# Side-chain replacements in a minibinder against a bacterial GNAT acetyltransferase

The starting design is a 63-residue minibinder that lays two helices, joined by a loop, across a mostly helical face of a bacterial GNAT-family acetyltransferase. Every structure and outcome described here is computed, and none is measured.

Target sequence: MTDRSPQRSDFSHRIATPEDAAEISLLMELAIGELQKGFLSPEQIAVSRSIMGLDRTLIADGTYFLIHDIETGQLAASGGWSRRATLYGGDHTAAQRNDALLRPGTDAARIRAMYTHPGFTRRGLGRMILSLCEDAAAAEGFTQLEMGATLAGVPLYEACGYRLIEHTIGASADGVEVPVLRMGKTLA

Starting binder: SKERLRERAREQIRDALDIAVEYLKAARRRGTLSPAITRENLRPAFPNRMQSAQALLDRAERR

Computed backbone of the complex, before any changes:
């Protein structure tokens, strides 16, 4: 009997609804607290929380995916895309919000709010969400995608064909700076 | 400033409590997660948030 690694068939996906907000928020908390430790200092992680969190516009637009472990029902990963200009952040990041609609074929759609439960890392869930988002954006006529990536997310995005466009500072407080890397990909 | 760091630390503690409460309410309403899964998700989240709050307080005291 071969013991197999988890497969995508072990997971289901669906579009988030408002009733999912609390579970998504806890997933984000887990991912921020656990998965950034190899990439940011404790002070940077603390500051980064100001530019992370749930943007309920993604749920209202119907562009946020959830992945559940079928066996247990555990929320394993989340992530989405947007036809609006905001590059990153949650409901509380008002200064960076731009709800303006992007023009398919001209503007790059945004990849937004990608999180993986620490117990489900390295099982291809980030790639699965990106594929769902790219297919959905392409179906609306977008040919380009971009995001404001955390350092922790860069390896996933690079492996999926995204390239660095610009290095920026996404948040700062009292001399602590949190980098955000703008990355992009042109769809075939 | 030191006052902004302390304010951020207090907000992070308050936010962690709000997240935990809303998660527990949702889990009860849905009946979709076992108590074990609920505990597994909450156990690491709160200490991680407290660590972030403590990092801001430690910085405020160093400056």
């Amino acid at each position: 009997m071969t013991d197999r690694s988890p497969q995508r068939s072990d997971f289901s996906h669906r579009i988030a609804t408002p009733e999912d907000a609390a579970e998504i928020s806890l997933l984000m908390e887990l991912a921020i607290g656990e998965l950034q430790k190899g990439f940011l200092s404790p002070e940077q992680i603390a500051v980064s929380r100001s530019i992370m969190g749930l943007d309920r516009t993604l749920i209202a637009d119907g562009t946020y995916f959830l992945i559940h472990d079928i066996e247990t029902g555990q929320l394993a990963a989340s992530g989405g895309w947007s036809r609006r200009a905001t590059l990153y952040g949650g409901d509380h990041t008002a200064a960076q919000r731009n709800d303006a609609l992007l023009r398919p074929g001209t503007d790059a759609a945004r990849i937004r709010a990608m999180y993986t439960h620490p117990g489900f890392t390295r099982r291809g869930l980030g790639r699965m969400i990106l594929s769902l988002c790219e297919d959905a954006a392409a179906a609306e006529g977008f040919t380009q995608l971009e995001m404001g990536a955390t350092l922790a997310g860069v390896p996933l995005y690079e492996a999926c064909g995204y390239r660095l466009i610009e290095h920026t500072i996404g948040a700062s407080a009292d001399g602590v700076e949190v980098p955000v890397l703008r990355m992009g990909k042109t769809l075939a | 400033s030191k006052e902004r760091l302390r304010e951020r630390a207090r907000e992070q503690i308050r936010d962690a409590l709000d997240i935990a409460v809303e998660y527990l309410k949702a889990a009860r309403r849905r009946g979709t997660l076992s108590p074990a899964i609920t505990r597994e998700n909450l156990r690491p989240a709160f200490p991680n948030r407290m660590q972030s709050a403590q990092a801001l307080l430690d910085r405020a005291e160093r400056r």

On the binder's first helix, Ile19 and Tyr23 rest against target Leu26, and Arg30 pairs with target Asp20 and Glu23. The second helix runs from target Thr72, past Leu30 and Glu34, to Ala46 and Glu43. Both ends of the binder lie near the target loop carrying Asp174.

Each trial makes one replacement in the template, meaning the best design so far, and is judged against it.

## R59G

What happens when Arg59, late in the binder's second helix, becomes glycine? The modelled interface deteriorates sharply, and the binder can no longer be placed with confidence.

The arginine forms salt bridges with target Glu43 and Asp174, hydrogen-bonds to the Asp174 backbone and leans on Val176. Glycine offers none of this, and its flexibility also tends to weaken helices. Either effect could contribute. The starting design remains the template.

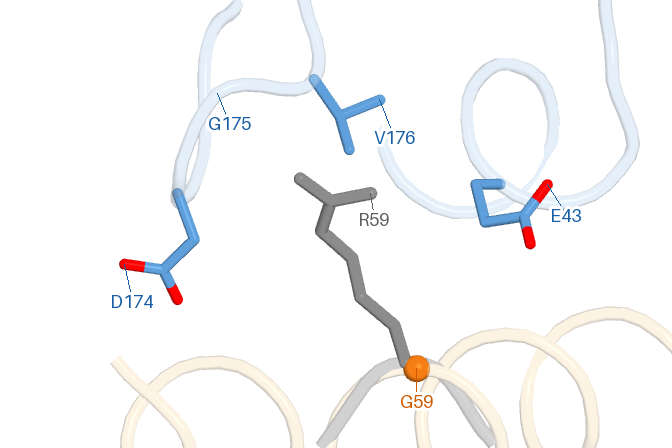
R59G beside target Glu43, Asp174, Gly175 and Val176, with the old side chain in gray, the new one in orange and target residues in blue. The close-ups each come from a single predicted structure, whose polar contacts are dashed; the description keeps to bonds found in a majority of the models.

## R49G

How does glycine fare in place of binder Arg49, midway along the same helix? Computed binding goes down steeply, leaving no reliable docked arrangement.

Binder Arg49 lies against target Glu29 and the target's own Arg49, forming a salt bridge with the glutamate. Removing it relieves the crowding of positive charges, but that probably counts for little beside the lost ion pair, packing and helix stability. The replacement is dropped.

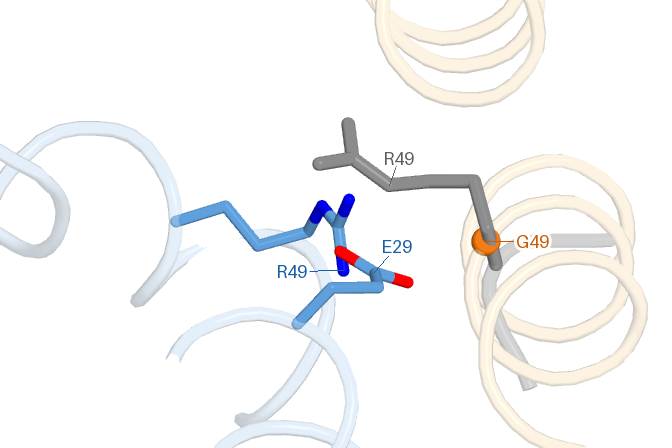
R49G with target Glu29 and Arg49.

## A26P

What does proline do at binder position 26, in the first helix? It is predicted to impair binding severely, and the model settles on no trustworthy complex.

The original alanine only grazes target Ala22, so there is little contact to lose. The likelier cause is the backbone: proline lacks the amide hydrogen a helix needs and may bend this one. Alanine stays.

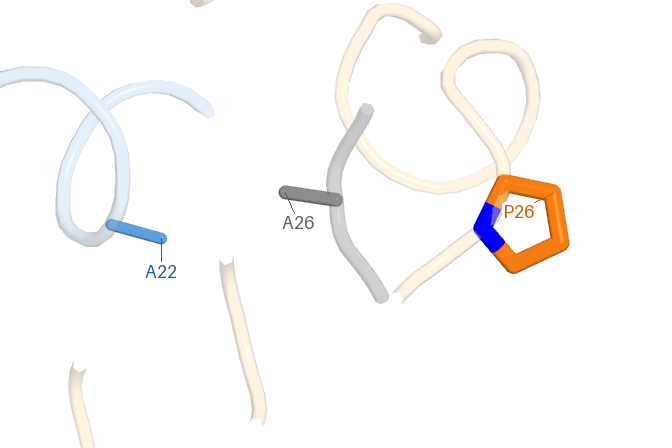
A26P laid onto the earlier design's pose, near target Ala22.

## S52E

How does the second helix take glutamate in place of Ser52? The modelled interface improves.

Serine touches target Ala46 and hydrogen-bonds to target Arg49. Glutamate turns that hydrogen bond into a salt bridge, and its longer side chain reaches target Pro42 and Ile45 as well as Ala46. A negative charge plausibly suits a spot where the Arg49 residues of both chains meet.

Elsewhere, binder Gln51 meets target Pro42, and the backbone of binder Ser1 bonds to target Asp174. Binder Gln12 trades its hydrogen bond to target Ala46 for packing, and binder Arg59 loses its salt bridge to Asp174. The S52E design becomes the template.

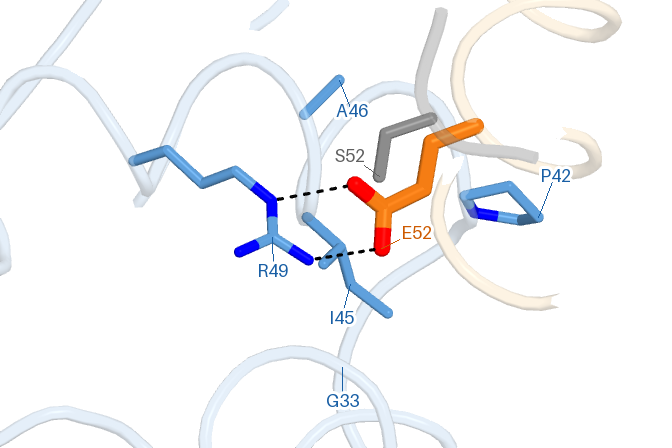
S52E with target Gly33, Pro42, Ile45, Ala46 and Arg49.

## T32R

And if Thr32, in the binder's connecting loop, becomes arginine? Computed binding goes down drastically, with no dependable placement of the binder.

The threonine has no lasting contact with the target, so the contacts do not explain this. It may help shape the turn between the helices. The template keeps threonine.

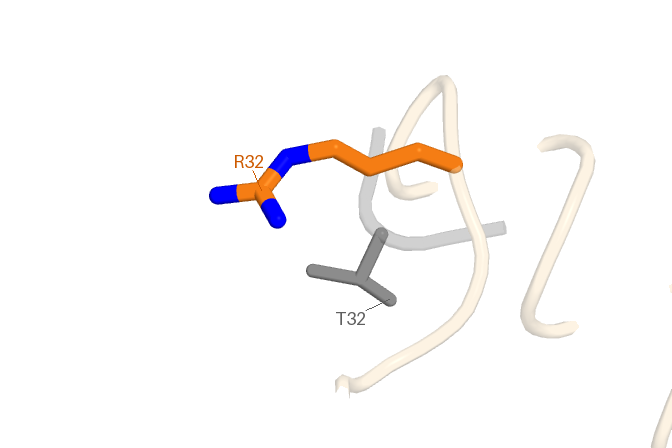
T32R laid onto the earlier design's pose, with no target residue close enough to be drawn.

## N48S

What follows from shortening Asn48, on the binder's second helix, to serine? The replacement is predicted to impair binding.

Both side chains sit against target Gly33 and hydrogen-bond to target Glu34 and Lys37, and binder Gln12 even regains its bond to the target Ala46 backbone. The partners alone therefore do not account for the decline. Perhaps asparagine's amide, with separate donor and acceptor groups, bridges an acid and a base with better geometry. Asn48 is retained.

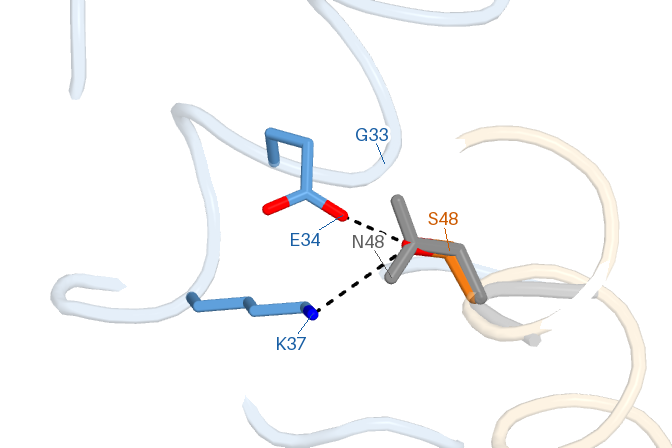
N48S with target Gly33, Glu34 and Lys37.

## P44I

What comes of exchanging binder Pro44, in the second helix, for isoleucine? Computed binding goes up.

Proline touches target Leu30, whereas isoleucine extends across both Leu30 and Glu34. The larger nonpolar side chain probably covers this patch better, and restoring a backbone amide hydrogen may also steady the helix.

Binder Leu33 now nestles against target Gly73 and Gln74, and binder Gln12 recovers its hydrogen bond to the target Ala46 backbone. Binder Glu52 leaves target Pro42, and binder Arg30 gives up a bond to the target Glu19 backbone. The template now carries S52E and P44I.

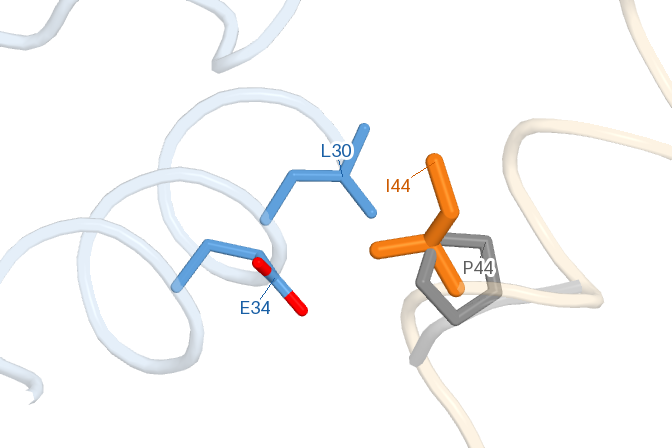
P44I with target Leu30 and Glu34.

## T32R with isoleucine at position 44

How does arginine at binder loop position 32 behave in this template? The modelled interface deteriorates badly, and again the binder's position becomes uncertain.

Thr32 now brushes target Thr72, but so faint a contact hardly explains the result. The same outcome in both settings suggests that the loop needs threonine or cannot accommodate arginine. The template is unchanged.

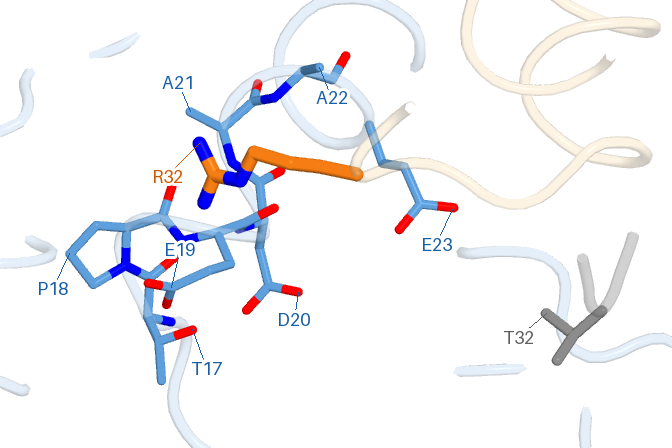
T32R laid onto the earlier design's pose, with target residues Thr17 through Glu23.

## N48K

What about lysine in place of binder Asn48? It is predicted to impair binding strongly.

Lysine keeps the contact with target Gly33 and forms a salt bridge with Glu34, while binder Ala45 gains a contact with target Leu30. But the hydrogen bond to target Lys37 gives way to a close approach of positive charges, which probably outweighs the new ion pair. Together with the serine result, this points to a neutral amide of asparagine's reach, and asparagine stays.

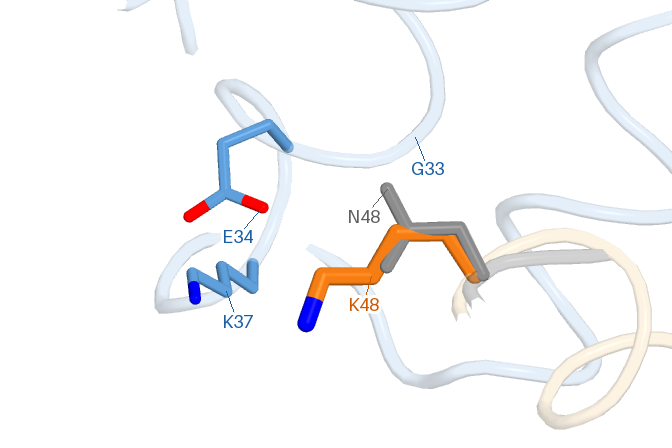
N48K with target Gly33, Glu34 and Lys37.

## A26D

How does aspartate compare with alanine at binder position 26? Computed binding holds about level.

Aspartate makes firmer contact with target Ala22. Binder Arg30 regains its bond to the target Glu19 backbone, while binder Tyr23 loses touch with target Glu23. Since the site accepts a larger, charged residue, proline's effect looks all the more like a backbone problem. With no clear gain, the template keeps alanine.

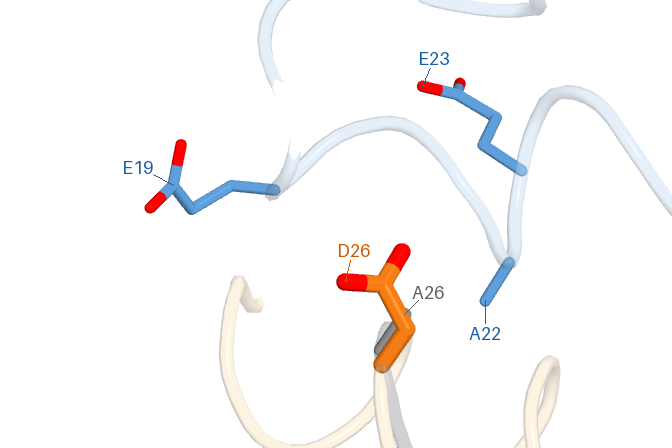
A26D with target Glu19, Ala22 and Glu23.

## R49L

What happens with leucine at binder position 49? The modelled interface deteriorates markedly.

Leucine scarcely reaches target Glu29 and Arg49 and cannot form arginine's salt bridge. More distant contacts also go: binder Leu33 with target Gln74, binder Asn41 with target Leu26, and binder Arg59 with the target Gly175 backbone. Leucine is a good helix former, so what it and glycine both lack is most likely arginine's reach and charge. Arg49 remains.

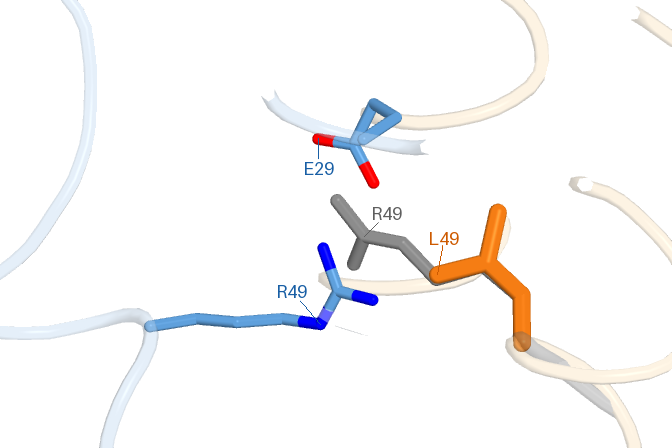
R49L with target Glu29 and Arg49.

## R30N

What is the effect of turning Arg30, at the end of the binder's first helix, into asparagine? Computed binding is essentially unchanged.

Arginine forms salt bridges with target Asp20 and Glu23, whereas asparagine makes no persistent contact. Those bridges may be worth little because they compete with water, or because nearby target Arg14 repels the arginine. The replacement is not carried forward.

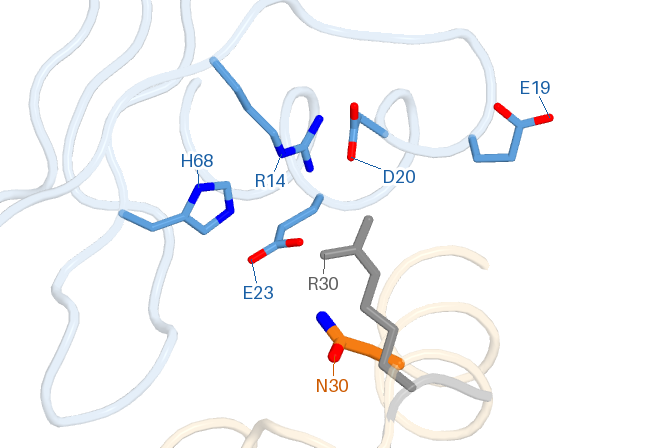
R30N with target Arg14, Glu19, Asp20, Glu23 and His68.

## R59S

Where does serine at binder position 59 leave the design? The modelled interface stays about as good as before.

Serine hydrogen-bonds to target Glu43, in place of arginine's salt bridge, and loses the contacts with target Asp174, Gly175 and Val176. Binder Arg30 picks up its bond to the target Glu19 backbone.

Arginine is thus dispensable here, although glycine fared so poorly earlier. Serine may preserve enough helix stability and Glu43 contact, or the present template may better withstand the loss. Because the templates differ, these explanations cannot be separated. The template retains Arg59.

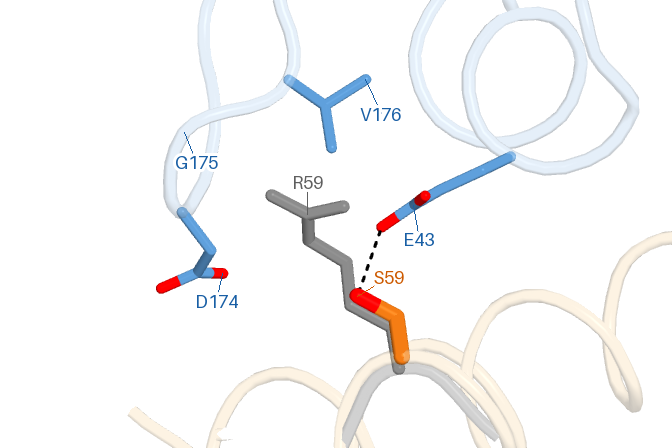
R59S with target Glu43, Asp174, Gly175 and Val176.

## I19A

What if Ile19, in the binder's first helix, is trimmed to alanine? Computed binding goes down.

Isoleucine fits against target Ser25, Leu26 and Glu29, while alanine is too short to stay in touch with them. Binder Leu33 also slips from target Gly73. Nonpolar bulk seems necessary to cover this part of the target helix, and Ile19 is kept.

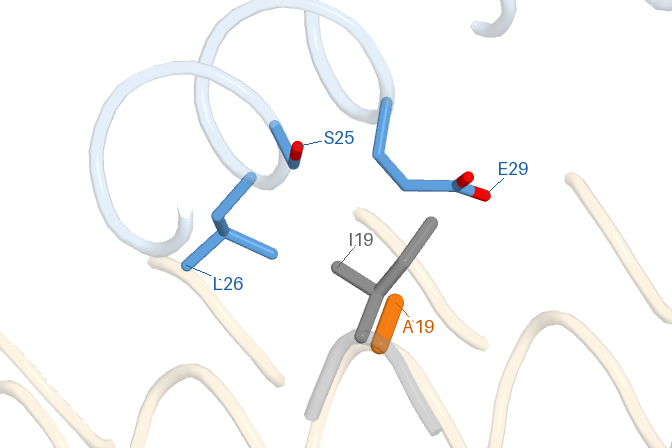
I19A with target Ser25, Leu26 and Glu29.

## L56F

What does phenylalanine do in place of Leu56, on the binder's second helix? It is predicted to leave binding much the same.

The ring keeps leucine's contact with target Ala46 and adds one with Glu43. However, binder Ala55 parts from target Pro42, and binder Ser1 and Gln12 lose their hydrogen bonds to target Asp174 and Ala46. The gain and losses may cancel. Leucine stays.

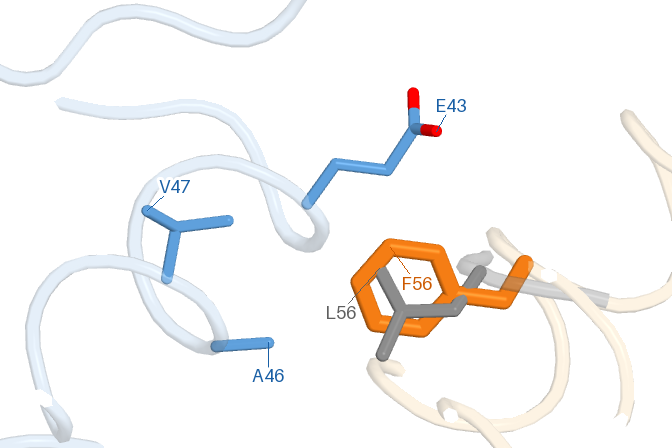
L56F with target Glu43, Ala46 and Val47.

## E22A

How does the first helix respond when binder Glu22 becomes alanine? Computed binding hardly moves.

Either residue only skims target Ala22, so the glutamate appears to contribute little. Binder Gln12 loses its hydrogen bond to the target Ala46 backbone without evident cost. The template keeps Glu22.

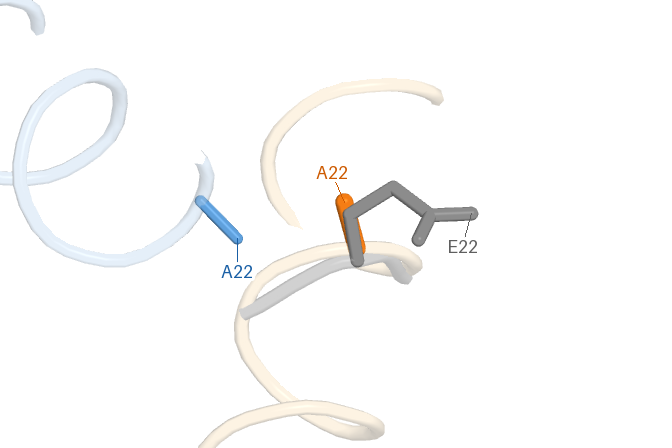
E22A with target Ala22.

## R8K

And lysine for Arg8, early in the binder's first helix? The modelled interface is comparable to the template's.

Arginine lies just within reach of target Val47 and Ala173, and lysine just within reach of Ala173 and Asp174. The charge is conserved and neither engages closely, which fits a peripheral position. This replacement is not adopted.

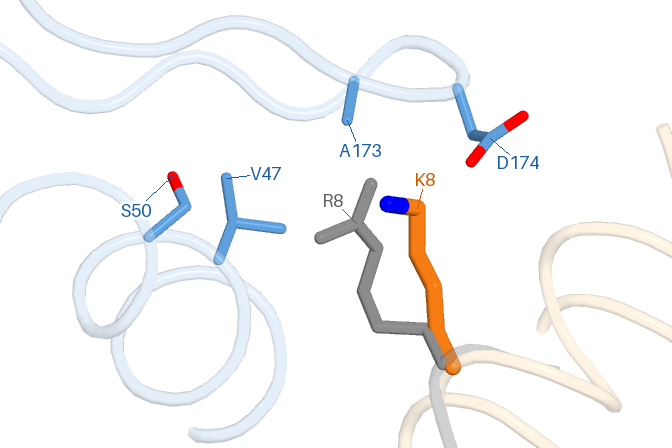
R8K with target Val47, Ser50, Ala173 and Asp174.

## The resulting design

The best design overall carries S52E and P44I. Its computed binding is far better than the starting design's, and its interface is predicted with confidence.

Final binder: SKERLRERAREQIRDALDIAVEYLKAARRRGTLSPAITRENLRIAFPNRMQEAQALLDRAERR

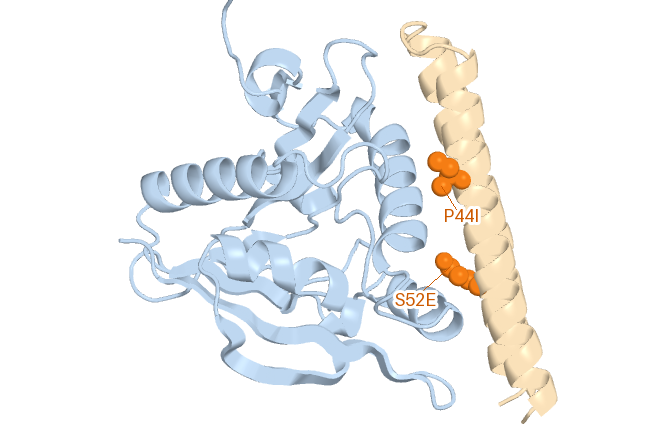
The whole final complex, with the target in pale blue, the binder in pale orange and the side chains that differ from the start as orange spheres.

## What this target wants from a binder

The predictions favor nonpolar bulk along the target helix bearing Leu26 and Leu30, supplied by isoleucines at binder positions 19 and 44. They also favor closely matched polar residues on the second helix: asparagine at 48 between target Glu34 and Lys37, arginine at 49 reaching target Glu29, and glutamate at 52 pairing with target Arg49. Binder Tyr23 and Asn41 also contact this surface, but no trial tests them.

Binder positions 8, 22, 30 and 56 tolerate the replacements tried, as do 26 with aspartate and 59 with serine, so even a salt bridge can be dispensable. The predictions argue against glycine at 49 or 59, proline at 26, arginine in the loop at 32, shortened side chains at 19, 48 or 49, and a positive charge beside target Lys37.